The target is a peptidase A2 domain-containing protein: MGTFRYPIVVYDPEGKNKREIQALVDTGATYTWIPRPILEDLGYRPSFKQRLRLADGNIIVRDGCEAVVEIDGARRTTVVIFGDPDSEALLGAVTLEQFSLAPDPVTKRLIPVEALLMGFLNRPS

The starting binder is a nanobody, numbered sequentially along its chain: QVQLVETGGGLVQPGGSLRLSCAASGFTFSYTAMGWARQVPGKGLEWVSRITLLGFTSYQDSVKGRFTISRDNAKSTVYLQMNSLKPEDTAVYYCAKDAFPDLSSATLWGQGTQVTVSS

In silico complex, binder last:
């Protein structure tokens, strides 16, 4: 189970401005984390506080919001946690599930699962 | 078995109300933004409303104040309450997974339900 970085695009709430970043793929993280300066520069503000259980069993509270994220051309709204300014962006399990992506540690890429094929088949005419 | 199934369409007089339902299966509904779009006769598909996974809502200008989108995560269902219906609201209404107002991101569509507003 390898860890690797992957490009993602974060859009501002109106879809006008964007920032491409490298996020560390981390299925051990429930939610995606993005450094606070990146989110604030795009105009995001905290909209809730999230309780997070650490591996040692302790619970911490962090700021969170919904953000628009694009991975490999697909765009979704996902929960993000405001990370410390110098921290690494993490691509978490909830976001991967929303995009129907799984990590392939051999190729160091995200690979689609069945949900992407179903989307192509069910488009209205 | 990833699917969306709309119900609740029908014939209604101007000024009337209908409530559409969209039952979802085969994906984690509570992590998913959902929306409604409609196919108006003689026009293309147009976005109607969207509700995010945290419950934030948005609406096309022509339906603001008349339509309300909601969700029930326990039932994996999204709703569209349509009040003060007008003949211009006549359309096939589709539920959509992951839809943004430009509809380009939608990954799954239901079969549609007909709403006819006729005097």
């Amino acid at each position: 189970m390898g860890t690797f970085r992957y490009p993602i695009v974060v859009y501002d709430p109106e879809g006008k401005n964007k920032r491409e970043i490298q996020a560390l793929v981390d299925t051990g993280a429930t939610y995606t984390w993005i450094p606070r300066p990146i989110l604030e520069d795009l105009g995001y503000r905290p909209s809730f506080k999230q309780r997070l259980r650490l591996a040692d069993g302790n619970i911490i509270v962090r700021d969170g919001c919904e953000a628009v994220v694009e991975i490999d051309g697909a765009r979704r709204t996902t929960v993000v946690i405001f990370g410390d300014p110098d921290s690494e962006a993490l691509l978490g399990a909830v976001t991967l599930e929303q995009f129907s992506l799984a990590p392939d540690p051999v190729t160091k890429r995200l690979i689609p699962v069945e949900a992407l094929l179903m989307g192509f088949l069910n488009r209205p005419s | 078995q990833v699917q969306l199934v709309e119900t609740g369409g029908g014939l209604v007089q101007p000024g009337g109300s209908l409530r559409l339902s969209c039952a979802a299966s085969g994906f984690t509904f509570s992590y998913t933004a959902m929306g409604w779009a409609r196919q108006v006769p003689g026009k293309g598909l147009e976005w109607v409303s969207r509700i995010t996974l945290l419950g934030f809502t948005s609406y096309q200008d022509s339906v603001k104040g008349r339509f309300t989108i909601s969700r029930d995560n326990a039932k994996s269902t999204v709703y569209l309450q349509m009040n003060s219906l007008k003949p211009e609201d006549t359309a096939v209404y589709y539920c959509a997974k992951d839809a943004f107002p430009d509809l380009s991101s939608a990954t799954l569509w239901g079969q549609g339900t007909q709403v006819t507003v006729s005097s």

All the structures and outcomes that follow are computed, so take them as plausible predictions that no experiment has checked.

## Trial 1: Position 107

We begin in the binder's CDR3 loop, changing threonine 107 to aspartate. The threonine only grazes the target's Arg76.

The variant ranks higher than the start and becomes our reference, the design to beat. Asp107 forms a salt bridge with Arg76, the pose shifts, and binder Ser105 gains a hydrogen bond to the backbone of target Arg75. Pairing opposite charges is the likely benefit.

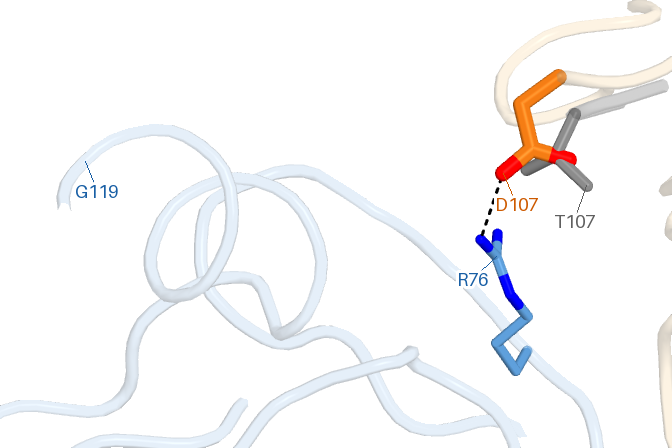
Threonine 107 to aspartate, with the old side chain gray, the new one orange, and target Arg76 and Gly119 blue. Dashes in these pictures mark polar contacts in a single prediction; the text goes by what most predictions agree on, which may be fewer bonds.

## Trial 2: Positions 54 and 105

Next come leucine 54 to isoleucine and serine 105 to glycine. The leucine rests against target Phe48 and Glu66, while the serine hydrogen-bonds with target Arg75 and Arg76.

This pair ranks far lower, and no reliable binding pose emerges. Isoleucine may fit poorly, or glycine may loosen CDR3, but we cannot separate the two.

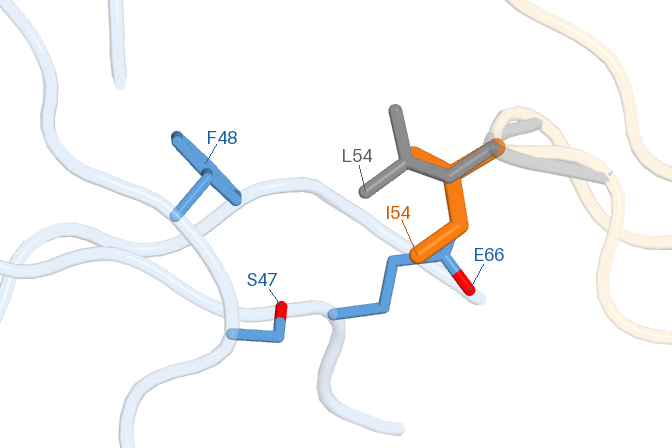
Leucine 54 to isoleucine, overlaid on the reference pose beside target Ser47, Phe48 and Glu66.

## Trial 3: Position 31

In CDR1, we change tyrosine 31 to aspartate. The tyrosine lies against the target's helical residues Val94, Glu97 and Gln98.

The substitution is expected to reduce affinity sharply, and the binder cannot be placed with confidence. Aspartate probably offers too little nonpolar surface and brings a negative charge toward Glu97.

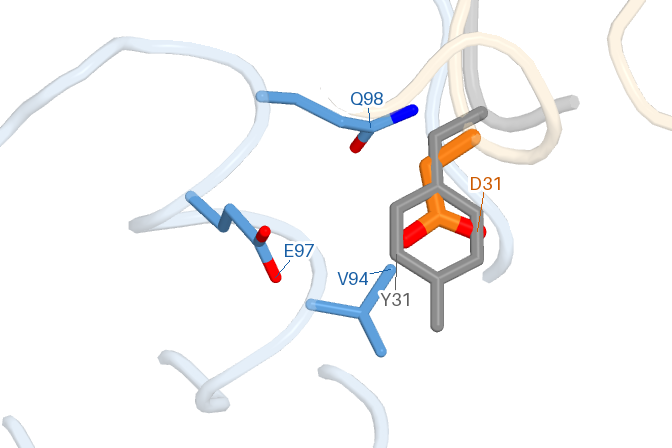
Tyrosine 31 to aspartate, with target Val94, Glu97 and Gln98.

## Trial 4: Positions 98 and 102

Now take aspartate 98 to tyrosine together with aspartate 102 to serine. These aspartates form salt bridges with target Arg76 and Arg75, respectively.

The design ranks far below the reference, with its pose uncertain. Removing two partners for the arginines is a plausible cause, though either substitution could dominate.

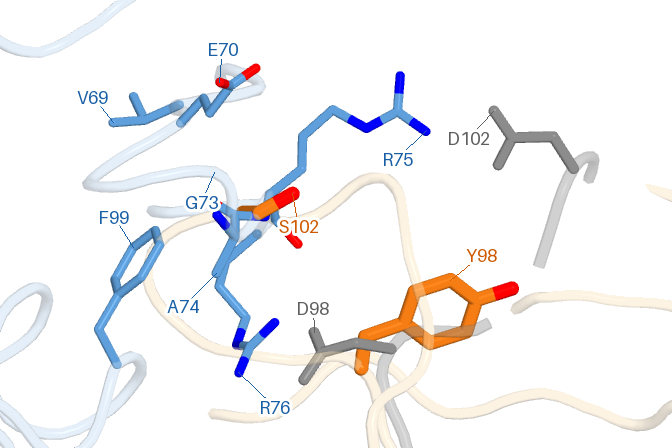
Aspartate 98 to tyrosine and aspartate 102 to serine, overlaid on the reference pose around target Arg75 and Arg76.

## Trial 5: Position 31

Back at the target's Val94, Glu97 and Gln98, we change the binder's tyrosine 31 to isoleucine. The tyrosine touches all three, and its backbone hydrogen-bonds to Gln98.

This is expected to enhance affinity, so Ile31 joins Asp107 in the reference. Isoleucine keeps the same contacts, while binder Leu53 loses a backbone hydrogen bond to target Glu66. The contacts alone do not explain the gain; perhaps a compact hydrophobic side chain sits more comfortably here.

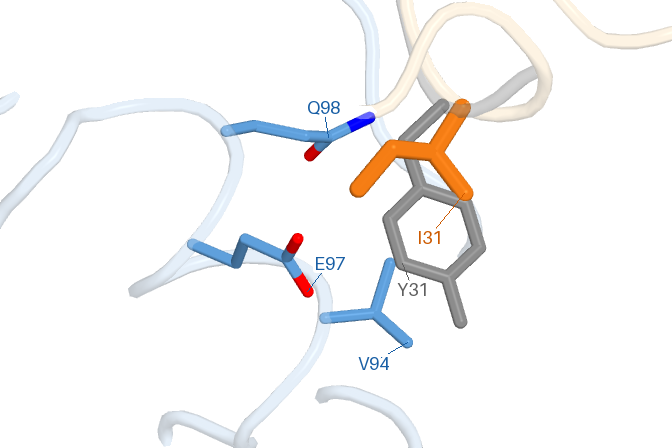
Tyrosine 31 to isoleucine, with target Val94, Glu97 and Gln98.

## Trial 6: Positions 52 and 53

In CDR2, we try threonine 52 to serine and leucine 53 to isoleucine. Both original residues touch target Glu66 and Thr77.

The result ranks much lower. In a shifted pose, Ser52 keeps a hydrogen bond to Glu66 but loses its packing. Ile53 leans on target Thr77 and Thr78, with a backbone bond to Glu66. Binder Asp98 gains hydrogen bonds to Thr77, but the new bonds apparently cannot offset poorer packing around Glu66.

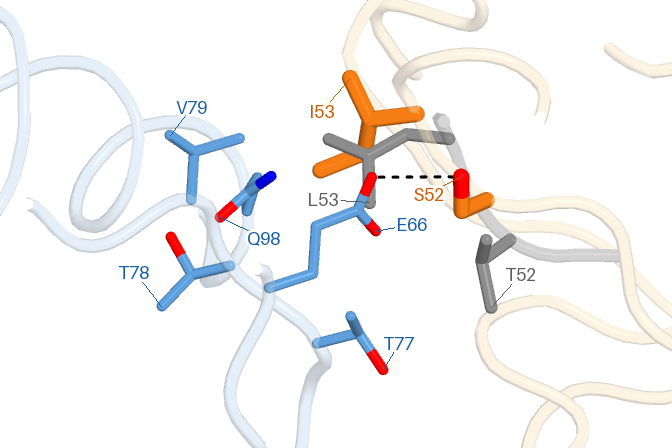
Threonine 52 to serine and leucine 53 to isoleucine, near target Glu66, Thr77 and Thr78.

## Trial 7: Position 53

Here the only substitution is leucine 53 to histidine, at the contact with target Glu66 and Thr77.

We expect it to reduce affinity greatly. Histidine hydrogen-bonds to Glu66 and reaches target Val79, but the binder moves, and neither its Thr52 nor its His53 rests on Thr77. Leucine's nonpolar shape seems to matter more than an added polar bond.

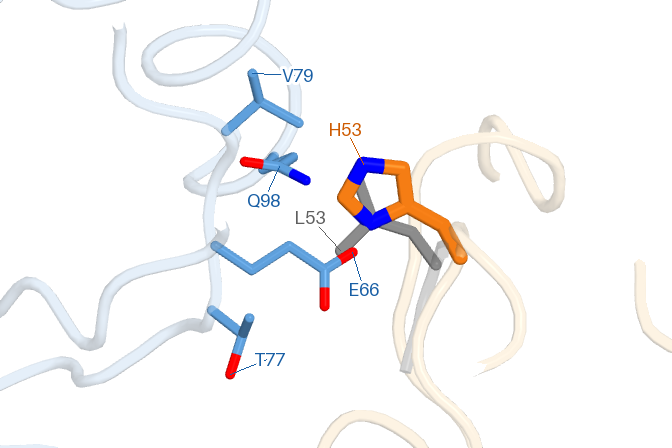
Leucine 53 to histidine, among target Glu66, Thr77, Val79 and Gln98.

## Trial 8: Position 100

Consider phenylalanine 100 to glycine. This CDR3 ring nestles against the target's Val68, Arg75 and Arg76.

The variant ranks far lower. Glycine makes no lasting contact, the pose changes, and binder Ile31 slips off target Val94. Binder Pro101 now meets target Glu14 and Val68, but probably cannot replace the ring's broad surface.

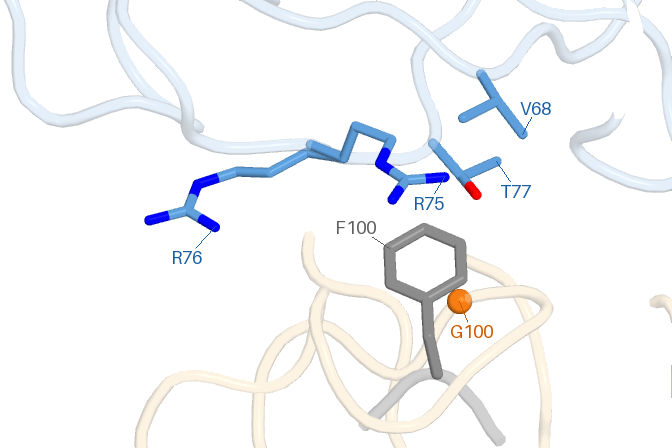
Phenylalanine 100 to glycine, with target Val68, Arg75, Arg76 and Thr77.

## Trial 9: Position 53

This trial takes leucine 53 to aspartate, where the leucine meets target Glu66 and Thr77.

It ranks far beneath the reference and yields no trustworthy pose. The likely trouble is lost hydrophobic packing, compounded by repulsion from Glu66.

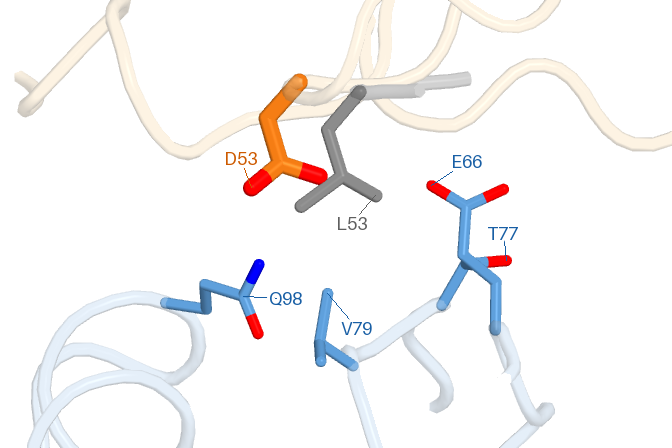
Leucine 53 to aspartate, among target Glu66, Thr77, Val79 and Gln98.

## Trial 10: Positions 28 and 105

We now combine threonine 28 to isoleucine with serine 105 to arginine. The threonine hydrogen-bonds to target Glu97, and the serine to target Arg75 and Arg76.

Together they are expected to reduce affinity severely, and the binder's placement becomes doubtful. Isoleucine has no hydroxyl to offer Glu97, and arginine brings bulk and positive charge to an already positive patch. Either could be responsible.

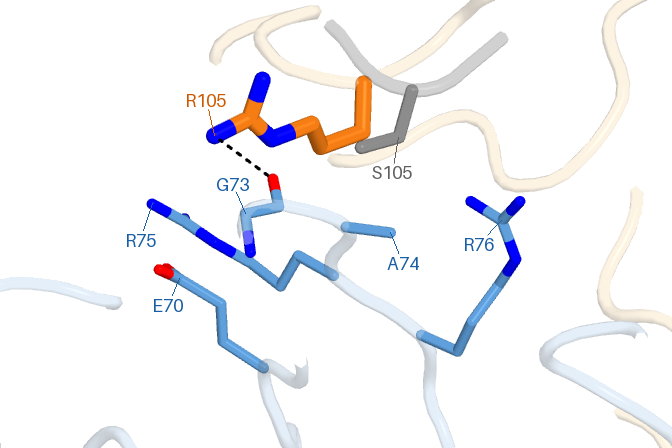
Serine 105 to arginine, near target Glu70, Arg75 and Arg76.

## Trial 11: Position 100

What about phenylalanine 100 to lysine? Recall that the ring contacts target Val68, Arg75 and Arg76.

Lysine ranks much lower, with no dependable pose to inspect. A flexible, positive side chain is presumably a poor substitute for a flat ring beside two arginines.

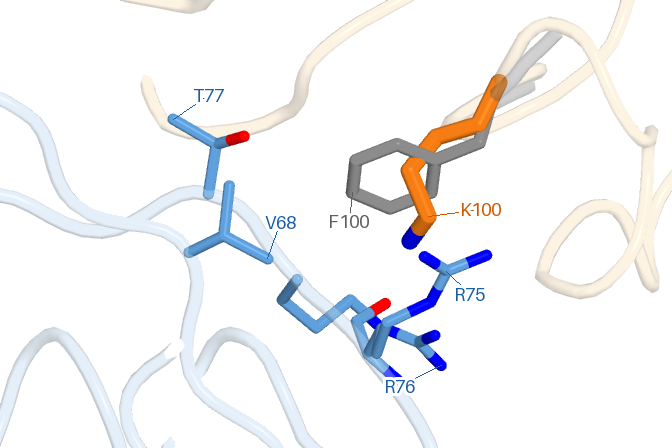
Phenylalanine 100 to lysine, overlaid on the reference pose with target Val68, Arg75, Arg76 and Thr77.

## Trial 12: Positions 33 and 56

The next pair is alanine 33 to threonine and phenylalanine 56 to arginine. The alanine has no consistent target contact, and the phenylalanine lies against target Glu66.

This design ranks higher, and both substitutions enter the reference. Thr33 just brushes target Thr77, Arg56 scarcely meets Glu66, and binder Leu53 gains contact with target Val79. Attraction between Arg56 and Glu66 may help, but such light contacts do not settle why the pair works or which substitution matters.

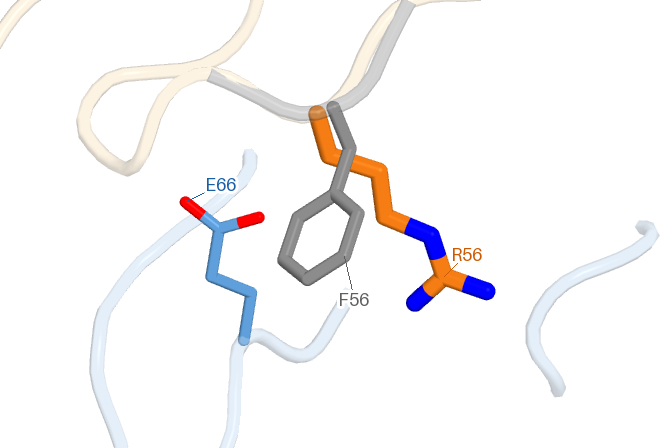
Phenylalanine 56 to arginine, beside target Glu66.

## Trial 13: Position 31

We swap isomers, isoleucine 31 to leucine. The isoleucine sits against target Val94, Glu97 and Gln98.

Leucine ranks lower. It keeps the backbone bond to Gln98 but packs only against Glu97. Binder Leu53 also loses its hold on target Glu66 and Val79, although binder Arg56 gains a salt bridge to Glu66. Leucine's shape appears less suited to this helical surface.

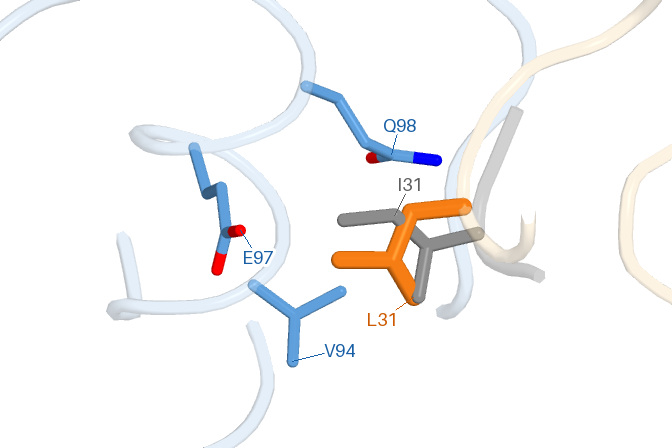
Isoleucine 31 to leucine, with target Val94, Glu97 and Gln98.

## Trial 14: Positions 31 and 107

Here we have isoleucine 31 to aspartate and aspartate 107 to threonine. The isoleucine touches target Val94, Glu97 and Gln98, and binder Asp107 pairs with target Arg76.

The combination is expected to reduce affinity steeply, and no convincing pose is found. Both substitutions probably contribute, since Asp31 and Thr107 each ranked lower in earlier single comparisons.

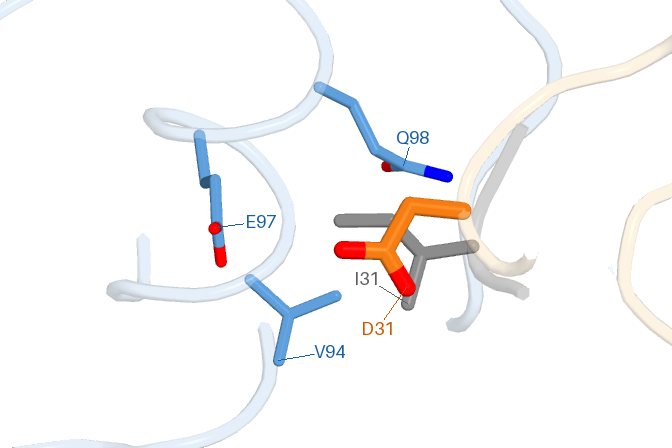
Isoleucine 31 to aspartate, with target Val94, Glu97 and Gln98.

## Trial 15: Position 54

Now we change leucine 54 to alanine. In the reference, this leucine contacts target Phe48, Glu66 and Val79.

The substitution is expected to reduce affinity. Alanine retains the packing and backbone hydrogen bond at Glu66 but no longer reaches Phe48 or Val79, which suggests that covering these hydrophobic residues matters.

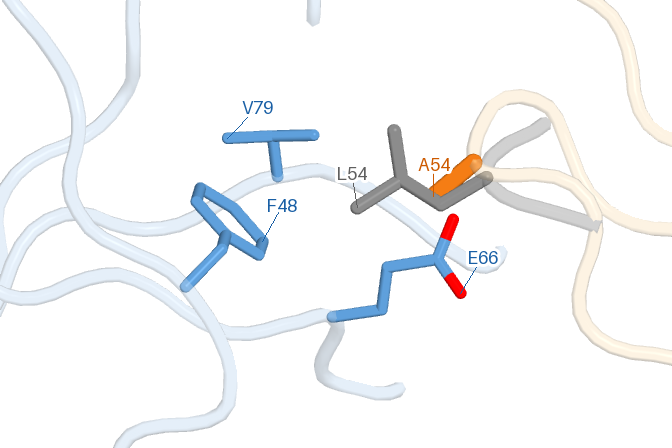
Leucine 54 to alanine, with target Phe48, Glu66 and Val79.

## Trial 16: Positions 50 and 104

This trial pairs arginine 50 to leucine with serine 104 to aspartate. The arginine hydrogen-bonds to target Thr77, and the serine to target Arg75.

The variant ranks lower. Neither new residue holds a stable contact, so either lost bond may be the cause. Notice that an acid near an arginine does not guarantee a salt bridge.

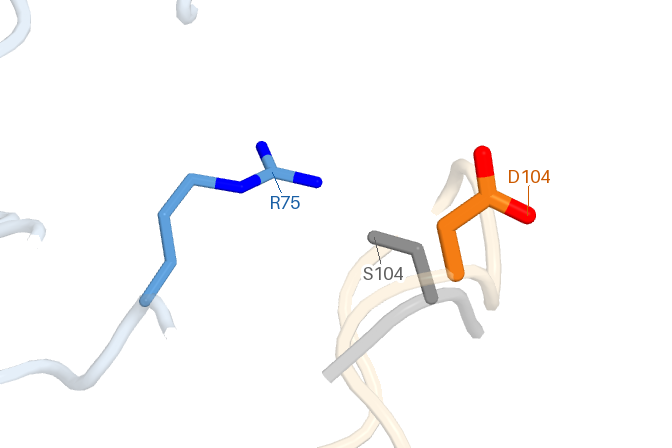
Serine 104 to aspartate, with target Arg75.

## What the predictions favor

The best design is the reference from trial 12, which ranks far higher than the start. It carries tyrosine 31 to isoleucine, alanine 33 to threonine, phenylalanine 56 to arginine and threonine 107 to aspartate.

Here is its sequence: QVQLVETGGGLVQPGGSLRLSCAASGFTFSITTMGWARQVPGKGLEWVSRITLLGRTSYQDSVKGRFTISRDNAKSTVYLQMNSLKPEDTAVYYCAKDAFPDLSSADLWGQGTQVTVSS

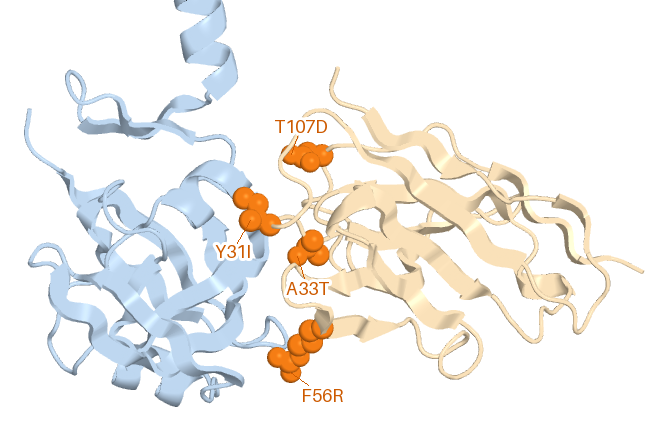
The final complex, with the target pale blue, the binder pale orange, and side chains that differ from the start as orange spheres.

So what does this target want? Around its Arg75 and Arg76, the predictions favor aspartates at binder positions 98, 102 and 107, small hydrogen-bonding serines at 104 and 105, and an aromatic ring at 100 that also covers target Val68.

Along the target strands bearing Phe48, Glu66, Thr77 and Val79, they favor leucines at binder positions 53 and 54, supported by hydrogen bonds from the binder's Arg50 and Thr52. Its Thr33 and Arg56 have support only as a pair. Against the target's helical Val94, Glu97 and Gln98, they prefer isoleucine at binder position 31, with Thr28 supplying a hydrogen bond nearby.

They argue against acids at binder positions 31 and 53, which face target glutamates, and against positive charge at 100. They also disfavor histidine at 53 and trimming the side chains at 54 or 100. Shape counts along with chemistry: at position 31, even exchanging isoleucine for leucine is expected to reduce affinity.